Client: Which surface of the target does this antibody Fv cover?

Consultant: A mostly helical face of a Zf-HC2 domain-containing protein from Burkholderiaceae, where alanines and larger hydrophobic residues lie beside charged ones. Every structure and outcome we discuss is a computed prediction, with no experiment behind it.

Client: Here is the target: MSGEMLTCREIHRLIVERLDRTLSTEEESYVAQHIATCAGCLVFCEQMAAIRKACEALKEGRVHWDDTK

And the starting design: VH: QVQLQQSGPRLVRPSQTLSLTCAISGDSSPLIVVILSWIRQSPSRGLEWLGRTPYSFGGDNDYAVSVKSRITVNPDTSRNQFTLQLNSVTPEDTALYYCARSDFDTRTDTFGYFKYWGQGTLVTVSS VL: QSALTQPASVSGSPGQSITISCTGTSSAVSGSGFVNWYQQHPDKAPKVLLYEDSKRASGVSSRFSGSKSGNTASLTISGLQAEDQADYHCSSLGLNGVHVFGGGTKLTVL

Backbone model:
Amino acid sequence: MSGEMLTCREIHRLIVERLDRTLSTEEESYVAQHIATCAGCLVFCEQMAAIRKACEALKEGRVHWDDTK
Amino acid sequence: QVQLQQSGPRLVRPSQTLSLTCAISGDSSPLIVVILSWIRQSPSRGLEWLGRTPYSFGGDNDYAVSVKSRITVNPDTSRNQFTLQLNSVTPEDTALYYCARSDFDTRTDTFGYFKYWGQGTLVTVSS
Amino acid sequence: QSALTQPASVSGSPGQSITISCTGTSSAVSGSGFVNWYQQHPDKAPKVLLYEDSKRASGVSSRFSGSKSGNTASLTISGLQAEDQADYHCSSLGLNGVHVFGGGTKLTVL
Repeated sequence: MSGEMLTCREIHRLIVERLDRTLSTEEESYVAQHIATCAGCLVFCEQMAAIRKACEALKEGRVHWDDTK
Repeated sequence: QVQLQQSGPRLVRPSQTLSLTCAISGDSSPLIVVILSWIRQSPSRGLEWLGRTPYSFGGDNDYAVSVKSRITVNPDTSRNQFTLQLNSVTPEDTALYYCARSDFDTRTDTFGYFKYWGQGTLVTVSS
Repeated sequence: QSALTQPASVSGSPGQSITISCTGTSSAVSGSGFVNWYQQHPDKAPKVLLYEDSKRASGVSSRFSGSKSGNTASLTISGLQAEDQADYHCSSLGLNGVHVFGGGTKLTVL
């Protein structure tokens, strides 16, 4: 509970940024700590994780699908 | 390895509170968010998820609509335990109760399934 | 009643392949996007077989495979064996943090 307490807004921003970049280990730790204490942020992180995996699947399919190179 | 060990009474009178405890042992890591659920099973309803709490102080938990007004799930991190309290029980609450653990692995975004299960506690609600 | 519908029972002979379906509304199956599968032998707790539609849990035989198309997820067991006789449950985590289970399927190995 003690230590680095990022706001829900800051955590939501990091979770969204994970769609476009790799978070550092420290940033991932802040996210994990926060969602362990906030069910709303946990649900948001789950939703965004599902979106992230869908986006990764599309990128893999788009690269695979472009066989005309 | 991760183990979940349940304890609590097996017989509860109607209108009383059903209280169960789940002790958790085994490893975790800073990038794994441990989430504990209570699930019950009966012949008429099959498996029914009741609610969950992340490893934390109590607070904003997620509960099934069917029990939301009567249920509380409380973590006790100092004892590596979580509890279920279900108030105002009726015979319809007779079931085999499980605690279960799911992990949110933030490195791989792996989440949402129950990897570890307690042994189950059959609770009978009757006079 | 369950948001995820499974057949009540299926059967097969040793060596055959069988498939168990799990059908939900678009929000139940396509919500978080992932369906999980559990095996439960009599008097035992459920054990995860598959997660994220098709990924096998550690130690699970490759005879178990999963797929999903539209609002229907499928568990396929190839090379059916006597020890596969058990109950099988699908589940999903909804967008609101609520888990749902299918009604369960009893597999009988003839």

Numbering is sequential along each chain, with binder residues marked VH or VL. Summarise the effect of VH L31F, R52K and F57Y together.

Consultant: Reduced binding is predicted. In the start, VH L31 rests against target E28 and S29, VH R52 touches target L42 and forms a salt bridge with E46, and VH F57 has no stable partner. The variant cannot be placed reliably, so the cause is unclear. The start remains the working design.

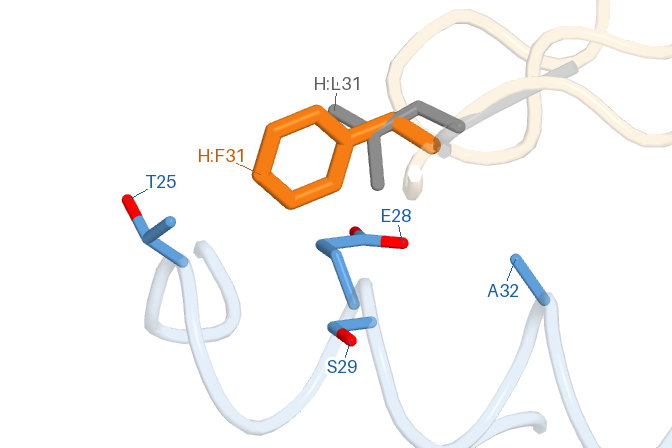
VH L31F near target E28 and S29, with the old side chain gray, the new one orange and target residues blue. Throughout, dashed lines are the polar contacts of just the one model drawn; the text follows the consensus of the predictions, so the two can differ.

Client: Should I expect VH D109V to boost binding?

Consultant: No, expect a decline. This CDR-H3 aspartate forms salt bridges with target R18 and the target's own R52. The new pose is uncertain, but valine has no charge to offer either arginine, which probably explains the loss.

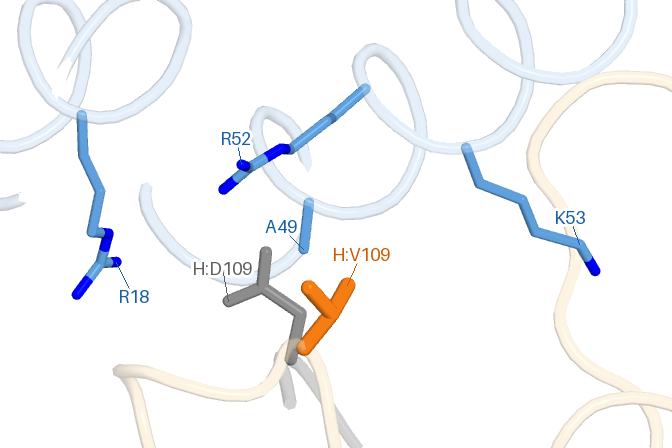
VH D109V with target R18, A49, R52 and K53.

Client: Does the variant with VH I35P, T106L and F111L bind more tightly than the working design?

Consultant: No; predicted binding is far weaker, with no dependable pose. Originally VH I35 meets target L42, VH T106 makes a backbone hydrogen bond with target R18, and VH F111 covers target E46 and A49. Proline may distort the backbone, or the lost ring may matter, but the effects are entangled.

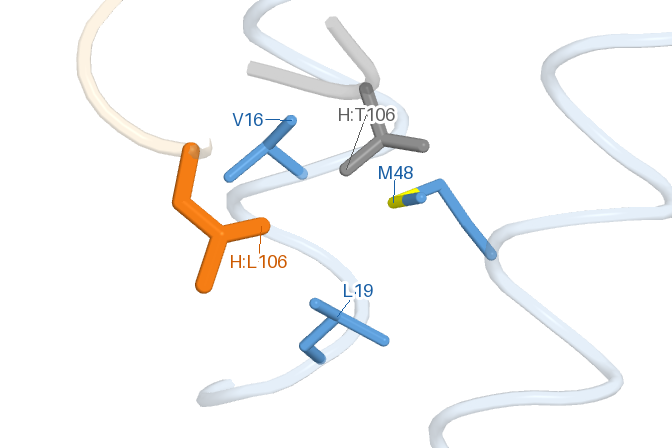
VH T106L, with the old binder laid onto the new pose, near target V16, L19 and M48.

Client: Do VH R52M, N61P and D109Y leave binding unchanged?

Consultant: No, predicted binding drops sharply, and the pose is unresolved. VH N61 only grazes target A39, but the other mutations remove the charges that pair with target E46, R18 and R52, a likely cause.

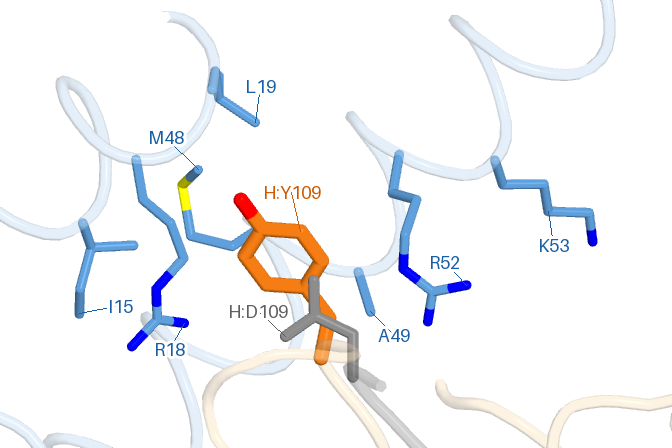
VH D109Y with target R18, A49, R52 and K53.

Client: What is the consequence of VH D109M with VL F34E and K55W?

Consultant: Greatly reduced predicted binding. All three positions adjoin target K53: VH D109 bonds to it through the backbone, VL F34 lies against it, and VL K55 puts a like charge nearby. The new contacts are uncertain, but any relief of repulsion seems outweighed by the other changes.

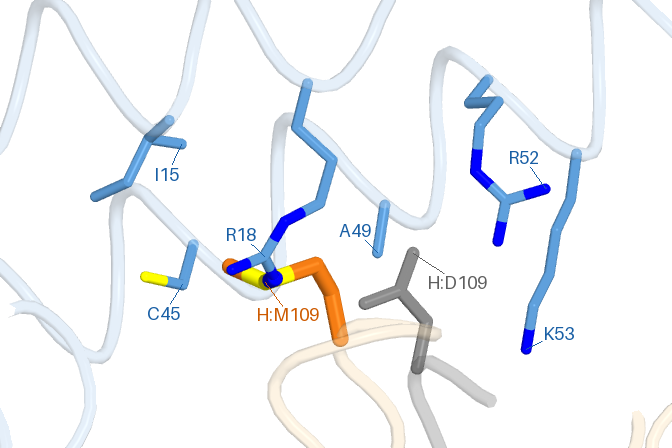
VH D109M with target R18, R52 and K53.

Client: Is a boost likely from VH F104Y?

Consultant: No, expect essentially no change. Either CDR-H3 ring sits against target C45 and E46. The tyrosine adds a hydrogen bond to the backbone of target C45, perhaps only repaying the cost of taking its hydroxyl out of water. Phenylalanine stays.

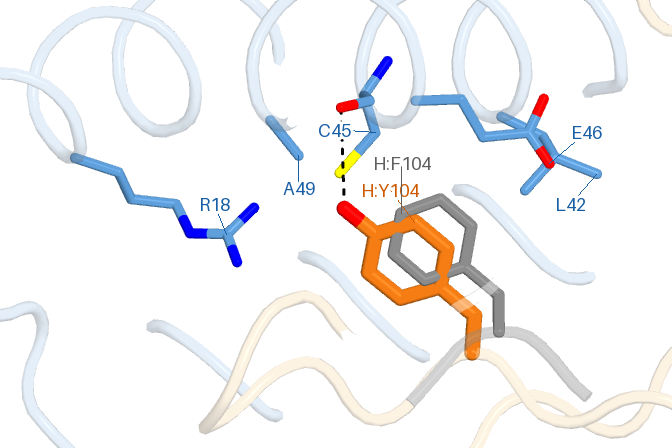
VH F104Y with target C45, E46 and A49.

Client: Do VH I35V, S56K and F57G tighten binding?

Consultant: Yes, this variant is predicted to bind much more tightly, and it becomes the working design. VH V35 keeps the contact with target L42. In CDR-H2, VH K56 forms a backbone-to-backbone hydrogen bond with target A36, which serine simply touched, and reaches target T37, while VH G57 skims both. VH P54 also gains target A39, and VH T106 gains target A32. Glycine may let the loop settle closer, though this variant cannot apportion credit.

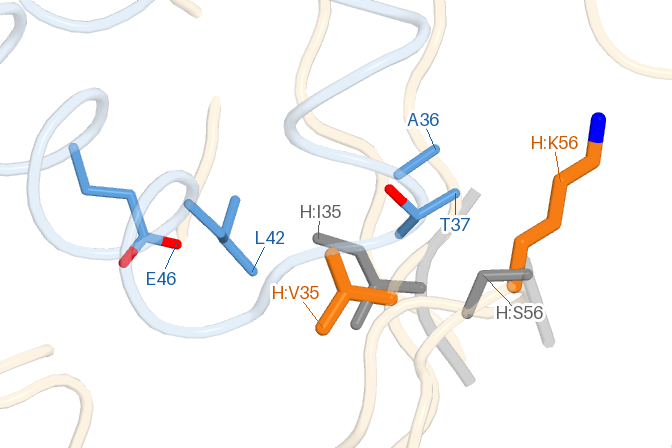
VH S56K and I35V with target A36, T37, L42 and E46.

Client: Does binding stay the same with VH F111M plus VL F34S and G97W?

Consultant: No, it is predicted to fall steeply, leaving no trustworthy pose. The VH ring against target E46 and A49 goes, as does the VL ring against target K53. Tryptophan might also crowd target V43 and E46, which VL G97 just brushes.

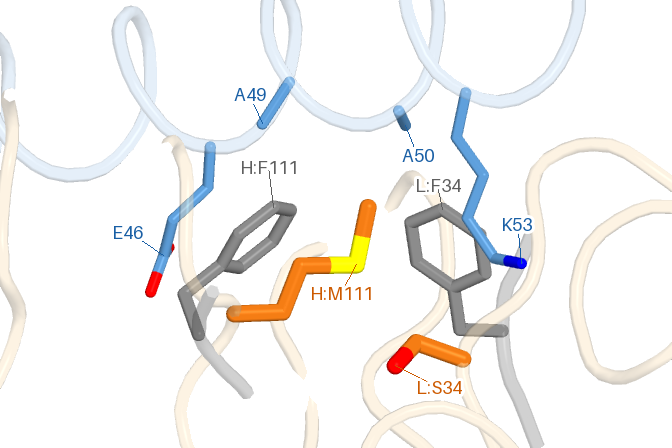
VH F111M and VL F34S with target E46, A49, A50 and K53.

Client: Sum up VH L31I and R52D combined with VL E52R.

Consultant: Much weaker binding is expected. The change beside target E28 and S29 is conservative, but both other mutations reverse a salt-bridging charge: VH R52 pairs with target E46, and VL E52 with target K53. Repulsion is plausible, though no reliable pose confirms it.

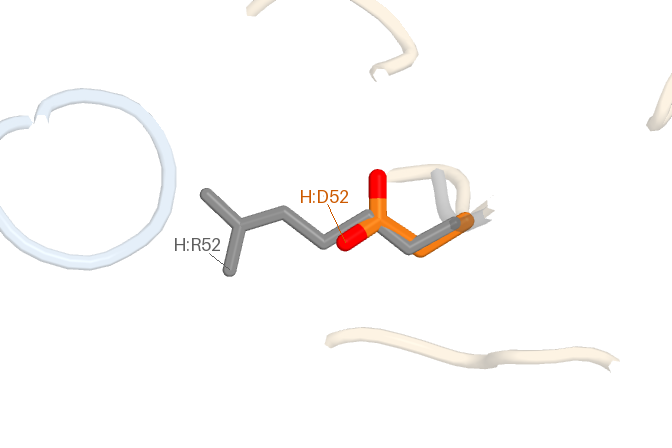
VH R52D, with the old binder laid onto the new pose and no target residue close enough to draw.

Client: Should I expect VH K56S to help?

Consultant: No, expect about the same binding, so lysine stays. Serine keeps both the backbone bond with target A36 and the contact with T37. That suggests the earlier gain comes from VH I35V, F57G or both.

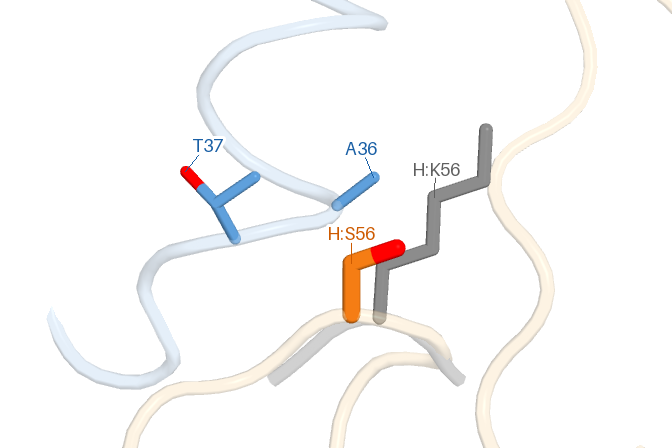
VH K56S with target A36 and T37.

Client: Does VH P54F bind more tightly than the working design?

Consultant: No; modelled binding is far weaker. This CDR-H2 proline nestles against target A36 and A39. The new arrangement is uncertain, but phenylalanine may be too bulky there, or the loop may need proline's rigidity.

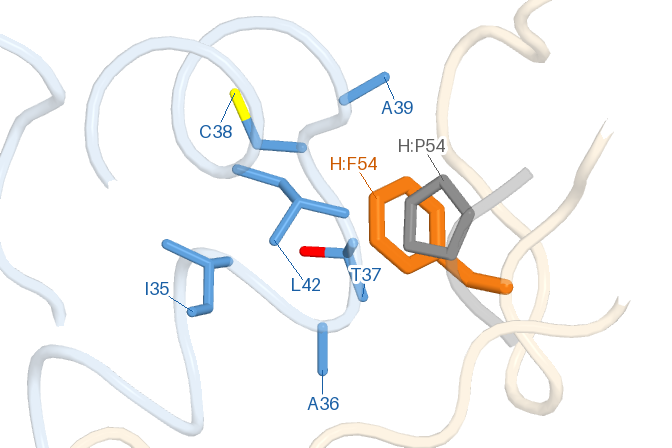
VH P54F with target A36, A39 and L42.

Client: Does VH R52H leave binding unchanged?

Consultant: No, predicted binding goes far down, without a settled pose. Histidine is shorter and mostly neutral, so it probably cannot both lie along target L42 and pair with E46 as arginine does.

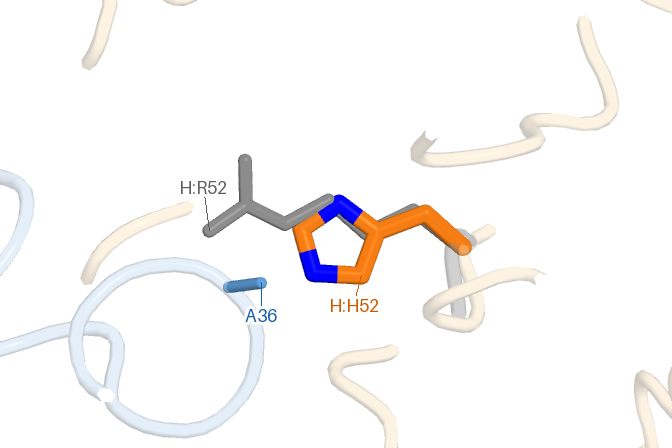
VH R52H, with the old binder laid onto the new pose, near target A36.

Client: How would you summarise VH G57Y?

Consultant: Reduced predicted binding. Tyrosine leans on target T37, which glycine hardly reaches. VH T106 trades target A32 for V31, while VH F104 and R107 pick up target L42 and E28, respectively. These contacts don't explain the decline; the loop may prefer glycine's flexibility.

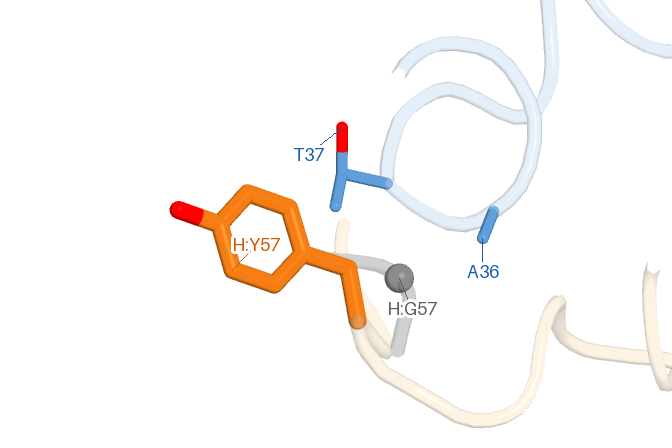
VH G57Y with target A36 and T37.

Client: Should I expect a boost from VH T106L alone?

Consultant: Yes, a boost is predicted, and the mutation joins the working design. Leucine retains the backbone bond with target R18 and the contact with A32, and adds target V31. A longer nonpolar side chain seems to suit this hydrophobic stretch of helix. The earlier loss alongside VH I35P and F111L therefore probably reflects those partners, although the background differs.

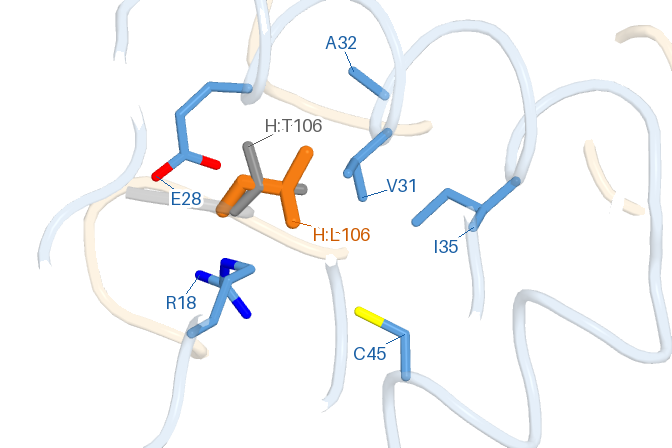
VH T106L with target R18, V31, A32 and I35.

Client: Is binding tighter with VH P30Y, P54W and L106W?

Consultant: No; it is predicted to be far weaker, and the pose shifts. VH Y30 presses on target A32, which proline only grazed. VH W54 meets target L42 and E46 in place of A36 and A39, and VH W106 spreads over target residues including L23, V31 and I35. Meanwhile VH V33 leaves target A32 and A36 for L42, which VH V35 loses. The large rings seem to make their contacts at the expense of the overall fit.

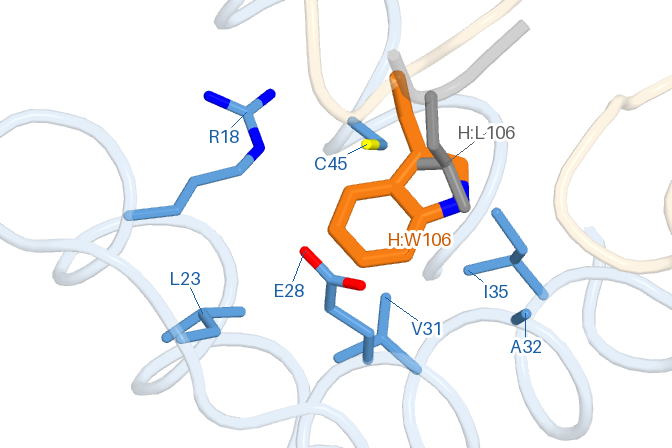
VH L106W with target R18, L23, V31 and I35.

Client: With VH L106 in place, does VH K56S leave binding unchanged?

Consultant: Yes, essentially unchanged in the prediction, and lysine is kept. The contacts with target A36 and T37 persist, as fits a hydrogen bond that uses only backbone atoms.

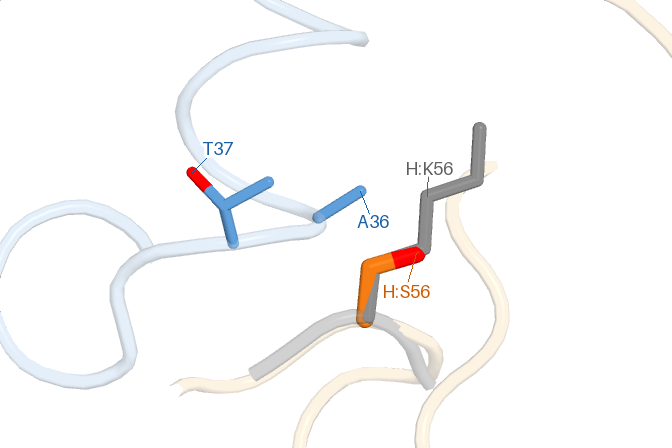
VH K56S beside target A36 and T37.

Client: Summarise VH R52N and F104L with VL F34D.

Consultant: Greatly reduced binding is predicted, with no clear pose. The variant gives up the arginine paired with target E46, the ring over target C45, E46 and A49, and the ring against target K53. Any of these could contribute.

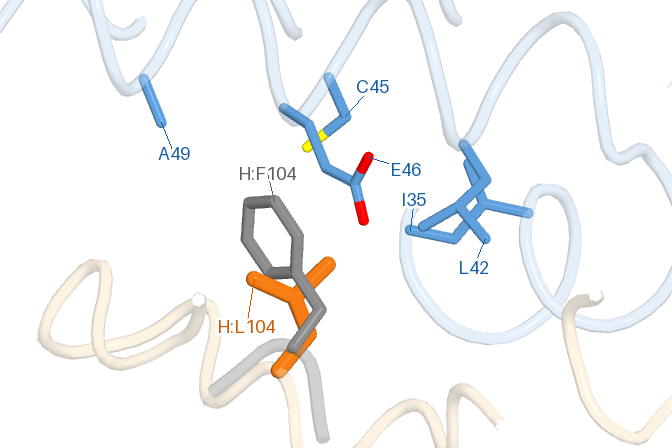
VH F104L with target C45, E46 and A49.

Client: Which design is best overall?

Consultant: The one carrying VH I35V, S56K, F57G and T106L. It has a confidently modelled interface and is predicted to bind far better than the start: VH: QVQLQQSGPRLVRPSQTLSLTCAISGDSSPLIVVVLSWIRQSPSRGLEWLGRTPYKGGGDNDYAVSVKSRITVNPDTSRNQFTLQLNSVTPEDTALYYCARSDFDLRTDTFGYFKYWGQGTLVTVSS VL: QSALTQPASVSGSPGQSITISCTGTSSAVSGSGFVNWYQQHPDKAPKVLLYEDSKRASGVSSRFSGSKSGNTASLTISGLQAEDQADYHCSSLGLNGVHVFGGGTKLTVL

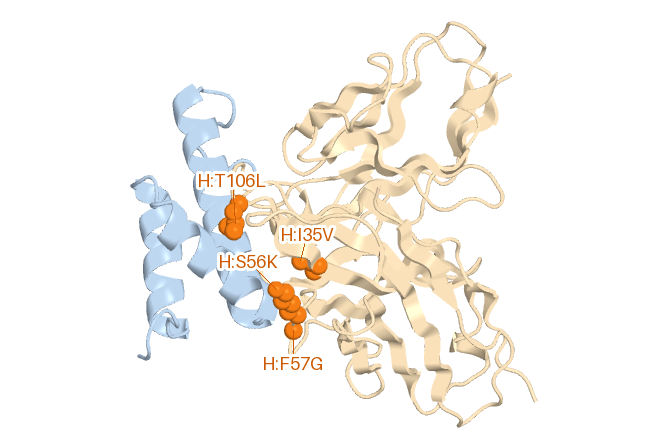
The whole final complex, with the target pale blue, the binder pale orange and side chains that differ from the start as orange spheres.

Client: What does this target want from a binder?

Consultant: The predictions favor matched charges, with VH R52 against target E46 and VH D109 against target R18 and R52. They favor a compact CDR-H2 near target A36, with VH P54 and G57, while VH position 56 accepts serine or lysine. Leucine at VH 106 suits target V31 and A32, and VH 104 takes phenylalanine or tyrosine. VH V35 and F111 and VL F34 and E52 look worth keeping, though that evidence comes only from combined mutations. Avoid removing or reversing the paired charges, and avoid large rings at VH 54 and 57, even where they add contacts.